Fitting an antibody around the phenylalanine of a cold shock domain protein

A phenylalanine sits in a loop of our target, a cold shock domain-containing protein from Nocardiaceae, and side chains from both halves of an antibody Fv gather around it. All the structures and binding outcomes here are computed predictions, with no experimental measurements behind them.

Target: MPAPVPTSTTRAVVREFNGEEGWGVLDAPELPGGCWVFYSSIEGSGFRMLYPGQHVTVEYVDLVAEYGPEAEQDWYRYRAERVKPLPS

Starting Fv: VH: EVQLVQSGAEVKKPGASVKVSCKASGYTFTDYYMHWVRQAPGQGLEWIGYIDPERGYATYRRKFQGRVTMTADTSTSTVYMELSSLRSEDTAVYYCAREYDGGKTAVFYYWGQGTLVTVSS VL: DVQVTQSPSSLSASVGDRVTITCRSSQSKYDEYGDHFASWYLHKPGKAPQLLIYETSKRASGVPDRFSGSGSGTDFTLTISSLQPEDFATYYCQQAHGNTLTFGQGTKVEIK

A model of the two together, with the target as the first chain:
Amino acid sequence: MPAPVPTSTTRAVVREFNGEEGWGVLDAPELPGGCWVFYSSIEGSGFRMLYPGQHVTVEYVDLVAEYGPEAEQDWYRYRAERVKPLPS
Amino acid sequence: EVQLVQSGAEVKKPGASVKVSCKASGYTFTDYYMHWVRQAPGQGLEWIGYIDPERGYATYRRKFQGRVTMTADTSTSTVYMELSSLRSEDTAVYYCAREYDGGKTAVFYYWGQGTLVTVSS
Amino acid sequence: DVQVTQSPSSLSASVGDRVTITCRSSQSKYDEYGDHFASWYLHKPGKAPQLLIYETSKRASGVPDRFSGSGSGTDFTLTISSLQPEDFATYYCQQAHGNTLTFGQGTKVEIK
């Protein structure tokens, strides 16, 4: 097994979520430019969505720090590895 | 026991709209997304989209965007699917389906009985 | 748009036969990040579809163990180890790509 990629955890707010394609963007002070999230990283079962303004806990990777400056995911430096929605 | 009971068959002319209801019972209505799936005569199953009944947010397959609207009424535990600008190819049995517990992706164990919508001139 | 193709589209079989149906999808833009599962449904005219298999290989409640599923990535298989009279039906696979669900075109299993 390859070594785990280092991750960090913070609270974030959902900026947007494309329900059909299953991706979205999270905002936090630690995540300049936003953090890309795919539905499969959201804790839960069945269809997993996020809603604009929703508060979450996010475990994320800094793609540039780990893979170099060409490693952005669809123009995002940060990628969510695990997202836990917080109760509204 | 979980039950999904749909409204009765409809006959419509091209260009009209149809609104199909799906009344849920036997579970906490707002805890599960509700999906709609149709089957045209001689064709396979086609997923249309889903609604979060707690929040009223819906997402539709691109093919149906602009023609379908899904809504939920939590006071009656009922979801509705309205399809507008009907064409003959919209003739189908329309099903509501609830997500199964515990799966990592949406799968449908609970189905309504189906509603035949016929579009003819 | 992702396409899901089942093979064969139809087959004729006898009670007791082993039946194998495959389900293959085209790739989509975000497949690297998505869950790679298939589910399988049985459908008879005049009835709602019945869930058989979810998460590729798990049987739904009440589904006999003659039904099994396998596969990964974009390629999945449903197997019926010993076909019974009630198994003559149309079978659909379903794959998810993004938050969009796509059913295969169906496989009709007919009595020989």

Numbering runs sequentially along each chain, without an antibody scheme. H: and L: mark the binder's heavy and light chains, and unprefixed residues belong to the target.

The phenylalanine is Phe47, in a loop that includes Gly46, Arg48, Met49, Tyr51 and Pro52. The heavy chain covers much of this stretch. The light chain's CDR-L3 meets another loop around Glu20, while CDR-L1 lies against Trp23, Trp36 and Phe38. Each variant is built on and compared with the working design, the best one so far.

1. When tyrosine in place of H:Thr59 is modeled, the complex is about as stable as before. This CDR-H2 position still rests against Gly19 and Glu20, and now hydrogen-bonds to Glu20's backbone and side chain. The new bonds may only repay the cost of displacing water. Threonine stays.

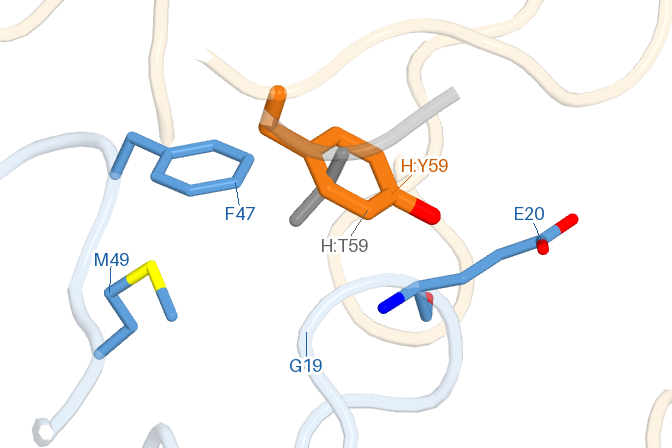
Tyrosine (orange) in place of H:Thr59 (gray), with target residues Gly19, Glu20, Phe47 and Met49 in blue. These views use one predicted model apiece and draw its polar contacts as dashes; some don't hold up in repeat predictions, and the text doesn't count them.

2. With glutamate in place of H:Lys104 and isoleucine in place of L:Asn99, the Fv is predicted to bind far less readily. The CDR-H3 lysine's backbone bonds to Arg48, while the CDR-L3 asparagine touches Phe47 and bonds to the backbones of Glu20 and Arg48. The variant cannot be placed reliably, so its contacts are unknown and neither mutation can be blamed alone. Both are dropped.

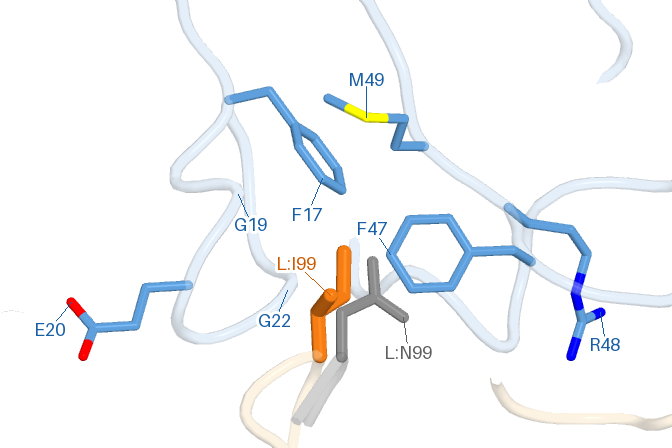
Isoleucine in place of L:Asn99, near Glu20, Gly22, Phe47 and Arg48.

3. Introducing serine in place of L:Asp35 is expected to lower binding. The CDR-L1 aspartate forms a salt bridge with Arg48, and its backbone bonds to Tyr39. Losing the negative charge is a plausible cause, though the variant's position on the target is too uncertain to check. Aspartate stays.

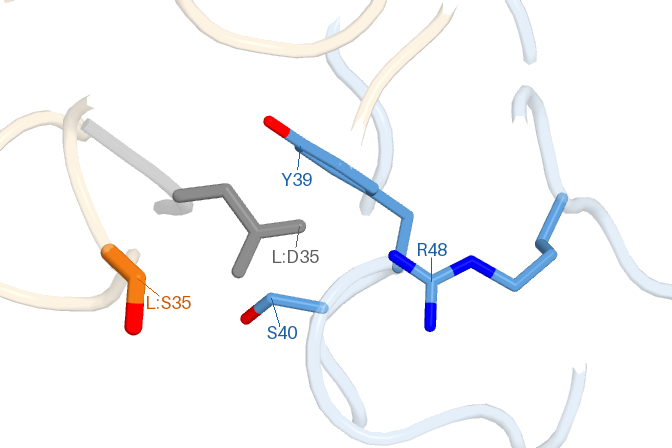
Serine in place of L:Asp35, with Tyr39, Ser40 and Arg48.

4. When threonine in place of H:Tyr50 and tryptophan in place of H:Tyr57 are modeled together, the complex is greatly stabilized. Both lie in CDR-H2. The smaller threonine keeps Phe47 but lets go of Met49, and the broader tryptophan extends from Tyr51 onto Pro52. Elsewhere, H:Thr59 reaches Phe47 and L:Tyr30 bonds to Glu21 and Trp23, although L:Asp35 loses its salt bridge and hydrogen bond. Redistributing bulk may seat the target loop better, but the credit belongs to the pair. Both enter the working design.

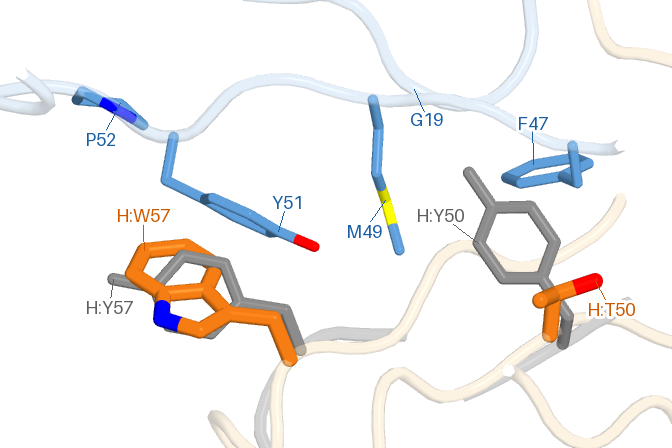
Threonine in place of H:Tyr50 and tryptophan in place of H:Tyr57, with Phe47, Met49, Tyr51 and Pro52.

5. Given tyrosine in place of H:Thr59 and arginine in place of L:Gly98, the Fv is predicted to bind less readily. The arginine gives CDR-L3 a salt bridge to Glu21, which glycine only grazes, and the tyrosine reaches Met49. Meanwhile, Tyr51 loses its hydrogen bonds to H:Tyr33 and H:Asp52. The added bulk may shift the fit, and neither mutation is kept.

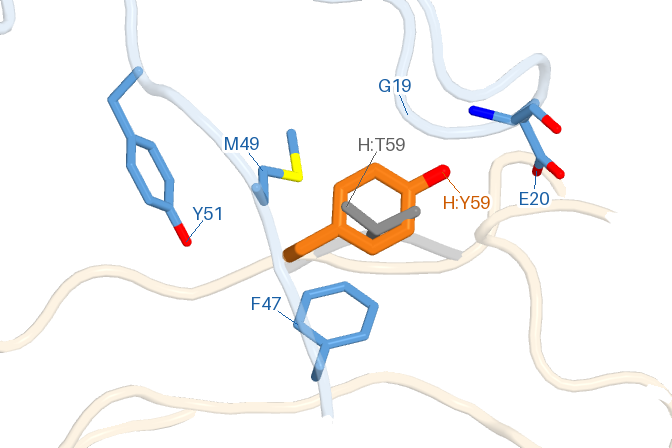
Tyrosine in place of H:Thr59, with Gly19, Glu20, Phe47, Met49 and Tyr51.

6. Introducing valine in place of H:Tyr33 and isoleucine in place of H:Arg55 leaves predicted binding about the same. In CDR-H1, valine merely brushes Phe47, whereas tyrosine lies against Phe47 and Met49 and bonds to Tyr51. In CDR-H2, isoleucine keeps arginine's contact with Tyr51. New packing, including L:Leu101 against Phe47, may compensate for the missing ring. The working design is unchanged.

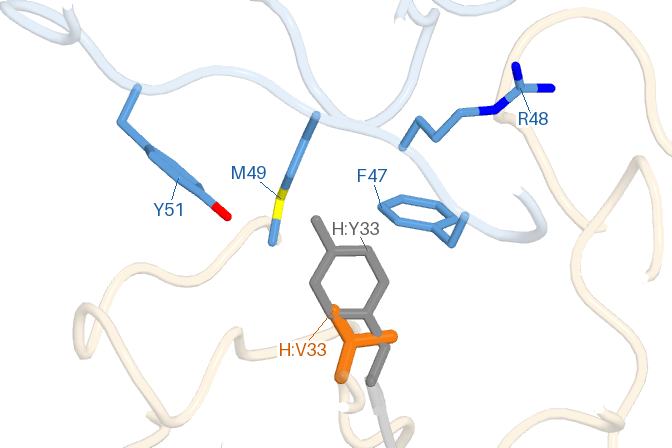
Valine in place of H:Tyr33, with Phe47, Met49 and Tyr51.

7. When isoleucine in place of H:Arg55 is modeled alone, the complex is essentially unaffected. Either side chain leans on Tyr51. That tyrosine loses its hydrogen bonds to H:Tyr33 and H:Asp52 here too, suggesting that their loss alone does not explain variant 5. Arginine stays.

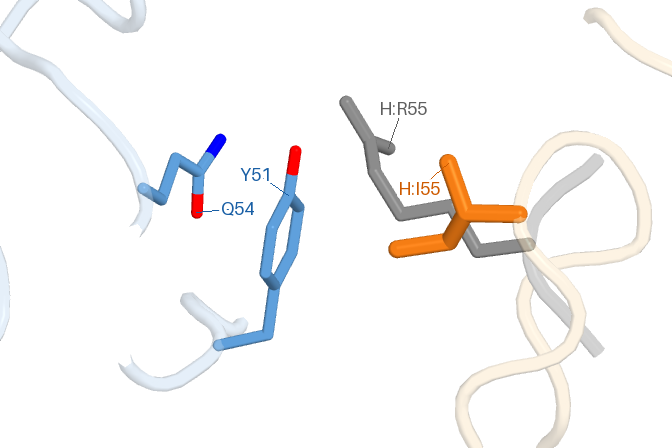
Isoleucine in place of H:Arg55, with Tyr51 and Gln54.

8. With glutamate in place of H:Tyr33, the Fv is expected to bind less readily. Only glancing contact with Phe47, Met49 and Tyr51 remains. Since variant 6 tolerates losing the ring, the likelier problem is a charge beside hydrophobic side chains. Tyrosine stays.

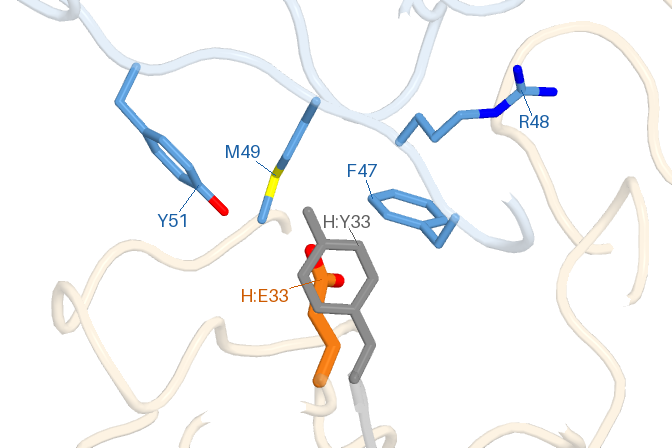
Glutamate in place of H:Tyr33, with Phe47, Met49 and Tyr51.

9. Introducing glutamate in place of H:Arg55 is predicted to leave binding intact. Glutamate still lies against Tyr51 and adds a hydrogen bond to it, while H:Tyr33 loses its own. Charge seems to matter little at this position, and the mutation is not adopted.

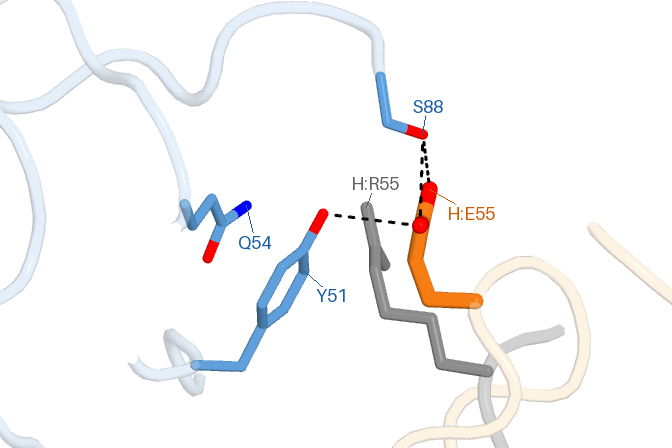
Glutamate in place of H:Arg55, with Tyr51, Gln54 and Ser88.

10. When isoleucines in place of H:Trp57 and L:Asn99 are modeled, the complex is destabilized. H:Ile57 touches Tyr51 but misses Pro52. L:Ile99 still meets Tyr39 and Phe47, but the hydrogen bonds to the backbones of Gly19, Glu20, Glu21 and Arg48 disappear. Isoleucine has no side-chain amide to offer, and its branching may disturb the loop. Either mutation could be responsible, and both are dropped.

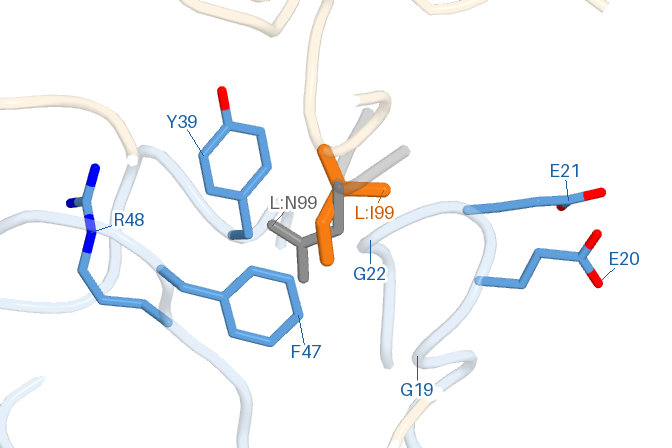
Isoleucine in place of L:Asn99, with Gly19, Glu20, Glu21, Tyr39, Phe47 and Arg48.

11. Carrying methionine in place of H:Ala106 and tryptophan in place of L:Tyr33, the Fv is predicted to bind less readily. The CDR-H3 methionine touches Gly46 as well as Phe47, but the framework's H:Trp47 loses contact with Phe47. The CDR-L1 tryptophan keeps Phe38 and Ser40 but loses Trp36. One or both side chains may be too large, and neither is kept.

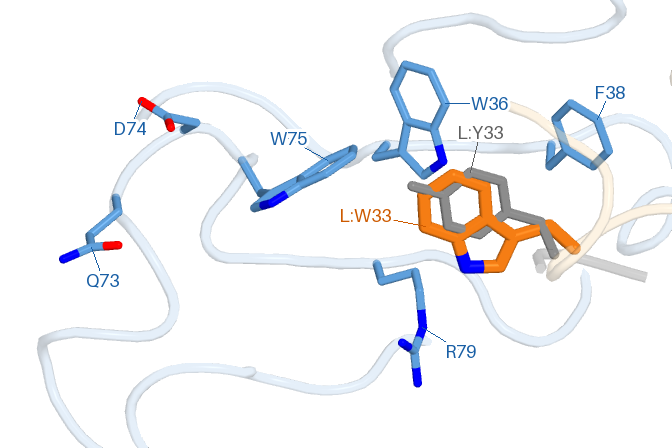
Tryptophan in place of L:Tyr33, with Trp36, Phe38 and Trp75.

12. Introducing serine in place of H:Arg55 makes little difference to computed binding. Even this short side chain touches Tyr51, so arginine's length looks as dispensable as its charge. The working design stands.

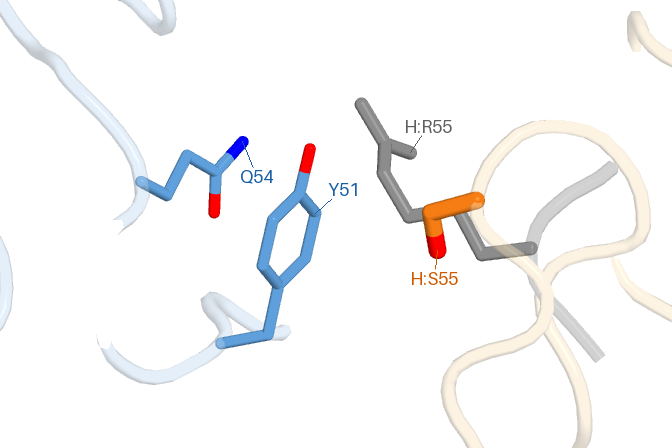
Serine in place of H:Arg55, with Tyr51 and Gln54.

13. When phenylalanine in place of H:Glu99 is modeled, the complex is strongly destabilized. The CDR-H3 glutamate hydrogen-bonds to Phe47's backbone. The new ring touches Phe47 but cannot make that bond, and H:His35 and H:Trp47 both lose their hold on Phe47. It probably crowds the pocket while leaving a backbone group unpaired. Glutamate stays.

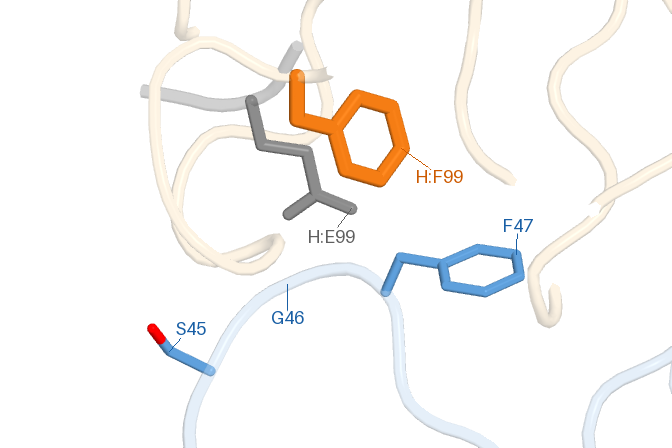
Phenylalanine in place of H:Glu99, with Ser45, Gly46 and Phe47.

14. With lysine in place of L:Ala96, the Fv is predicted to bind more readily. The CDR-L3 alanine has no lasting target contact, whereas lysine's long side chain reaches Tyr39, and aromatic rings are good partners for lysine. L:Asp35 also regains its bond to Tyr39 and its salt bridge with Arg48, perhaps because the lysine steadies this corner. The mutation joins the working design.

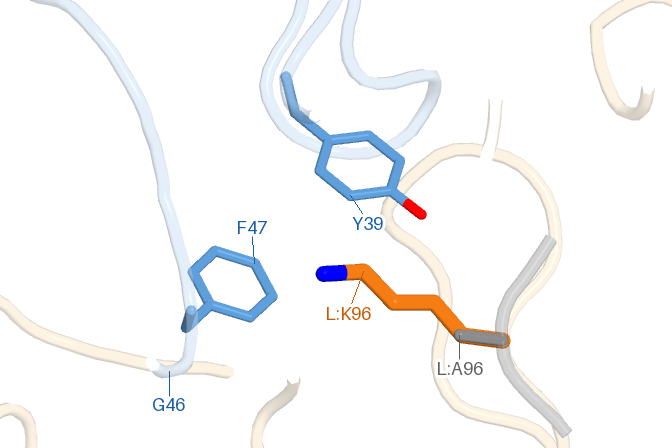
Lysine in place of L:Ala96, with Tyr39, Gly46 and Phe47.

15. Introducing asparagine in place of L:Lys58 is expected to leave binding intact. Neither residue makes sustained contact with the target from this CDR-L2 position, which likely explains the result. Lysine stays.

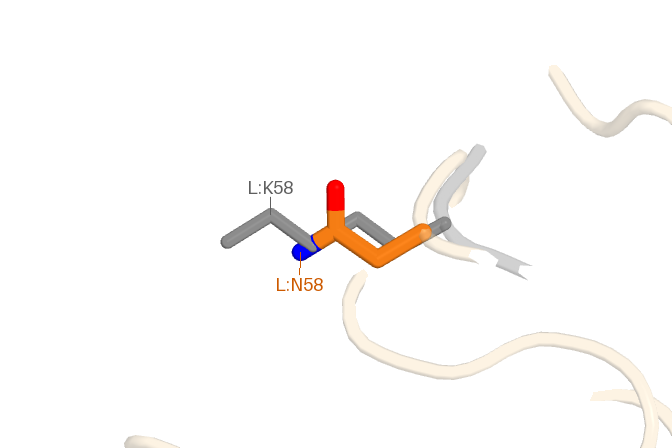
Asparagine in place of L:Lys58, with no target residue close enough to draw.

16. When serine in place of H:Gly103 and glutamate in place of H:Thr105 are modeled, the complex is about as stable as before. Within CDR-H3, serine preserves glycine's backbone-to-backbone bond with Gly46, and glutamate, like threonine, only skims that residue. Neither side chain appears to add anything, and neither is kept.

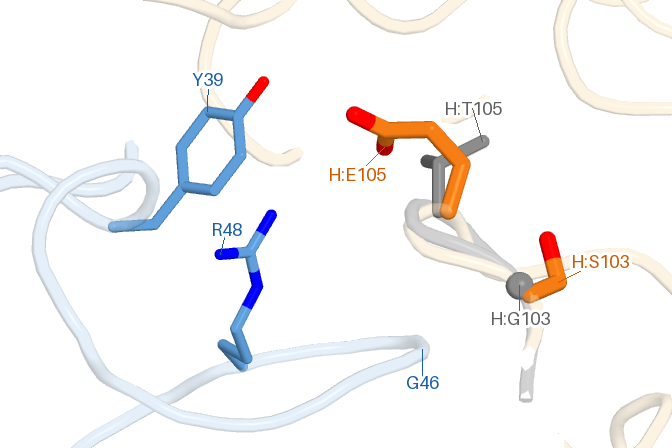
Serine in place of H:Gly103 and glutamate in place of H:Thr105, with Tyr39, Gly46 and Arg48.

The best design overall is variant 14, with threonine in place of H:Tyr50, tryptophan in place of H:Tyr57 and lysine in place of L:Ala96. Its predicted binding is far better than the starting Fv's, though confidence in the modeled interface is moderate.

Final Fv: VH: EVQLVQSGAEVKKPGASVKVSCKASGYTFTDYYMHWVRQAPGQGLEWIGTIDPERGWATYRRKFQGRVTMTADTSTSTVYMELSSLRSEDTAVYYCAREYDGGKTAVFYYWGQGTLVTVSS VL: DVQVTQSPSSLSASVGDRVTITCRSSQSKYDEYGDHFASWYLHKPGKAPQLLIYETSKRASGVPDRFSGSGSGTDFTLTISSLQPEDFATYYCQQKHGNTLTFGQGTKVEIK

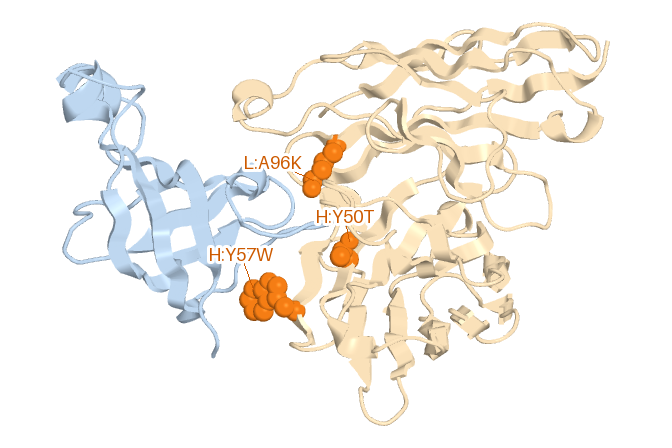
The whole final complex, with the target pale blue, the binder pale orange and the side chains that differ from the start as orange spheres.

So what does this target want? The predictions favor a snug pocket for Phe47, lined by H:Tyr33, H:His35, H:Trp47 and small residues at H:50 and H:106, with H:Glu99 bonding to the target's backbone. They favor threonine at H:50 paired with a broad ring at H:57 that covers Tyr51 and Pro52. On the light chain, they favor a lysine at L:96 reaching Tyr39 and an aspartate at L:35 facing Arg48. The best model also keeps L:Tyr30 and L:Tyr33 on the aromatic patch, and L:Asn99 bridging the two target loops. That asparagine looks worth preserving, although it is only ever mutated alongside another residue.

The models argue against a negative charge at H:33, a bulky ring at H:99 and, less certainly, extra bulk at H:106, L:33 or L:98. The substitutions tried at H:55, H:103, H:105 and L:58 change little. An added hydrogen bond or salt bridge is no guarantee of better predicted binding, so judge each by what happens to the rest of the interface.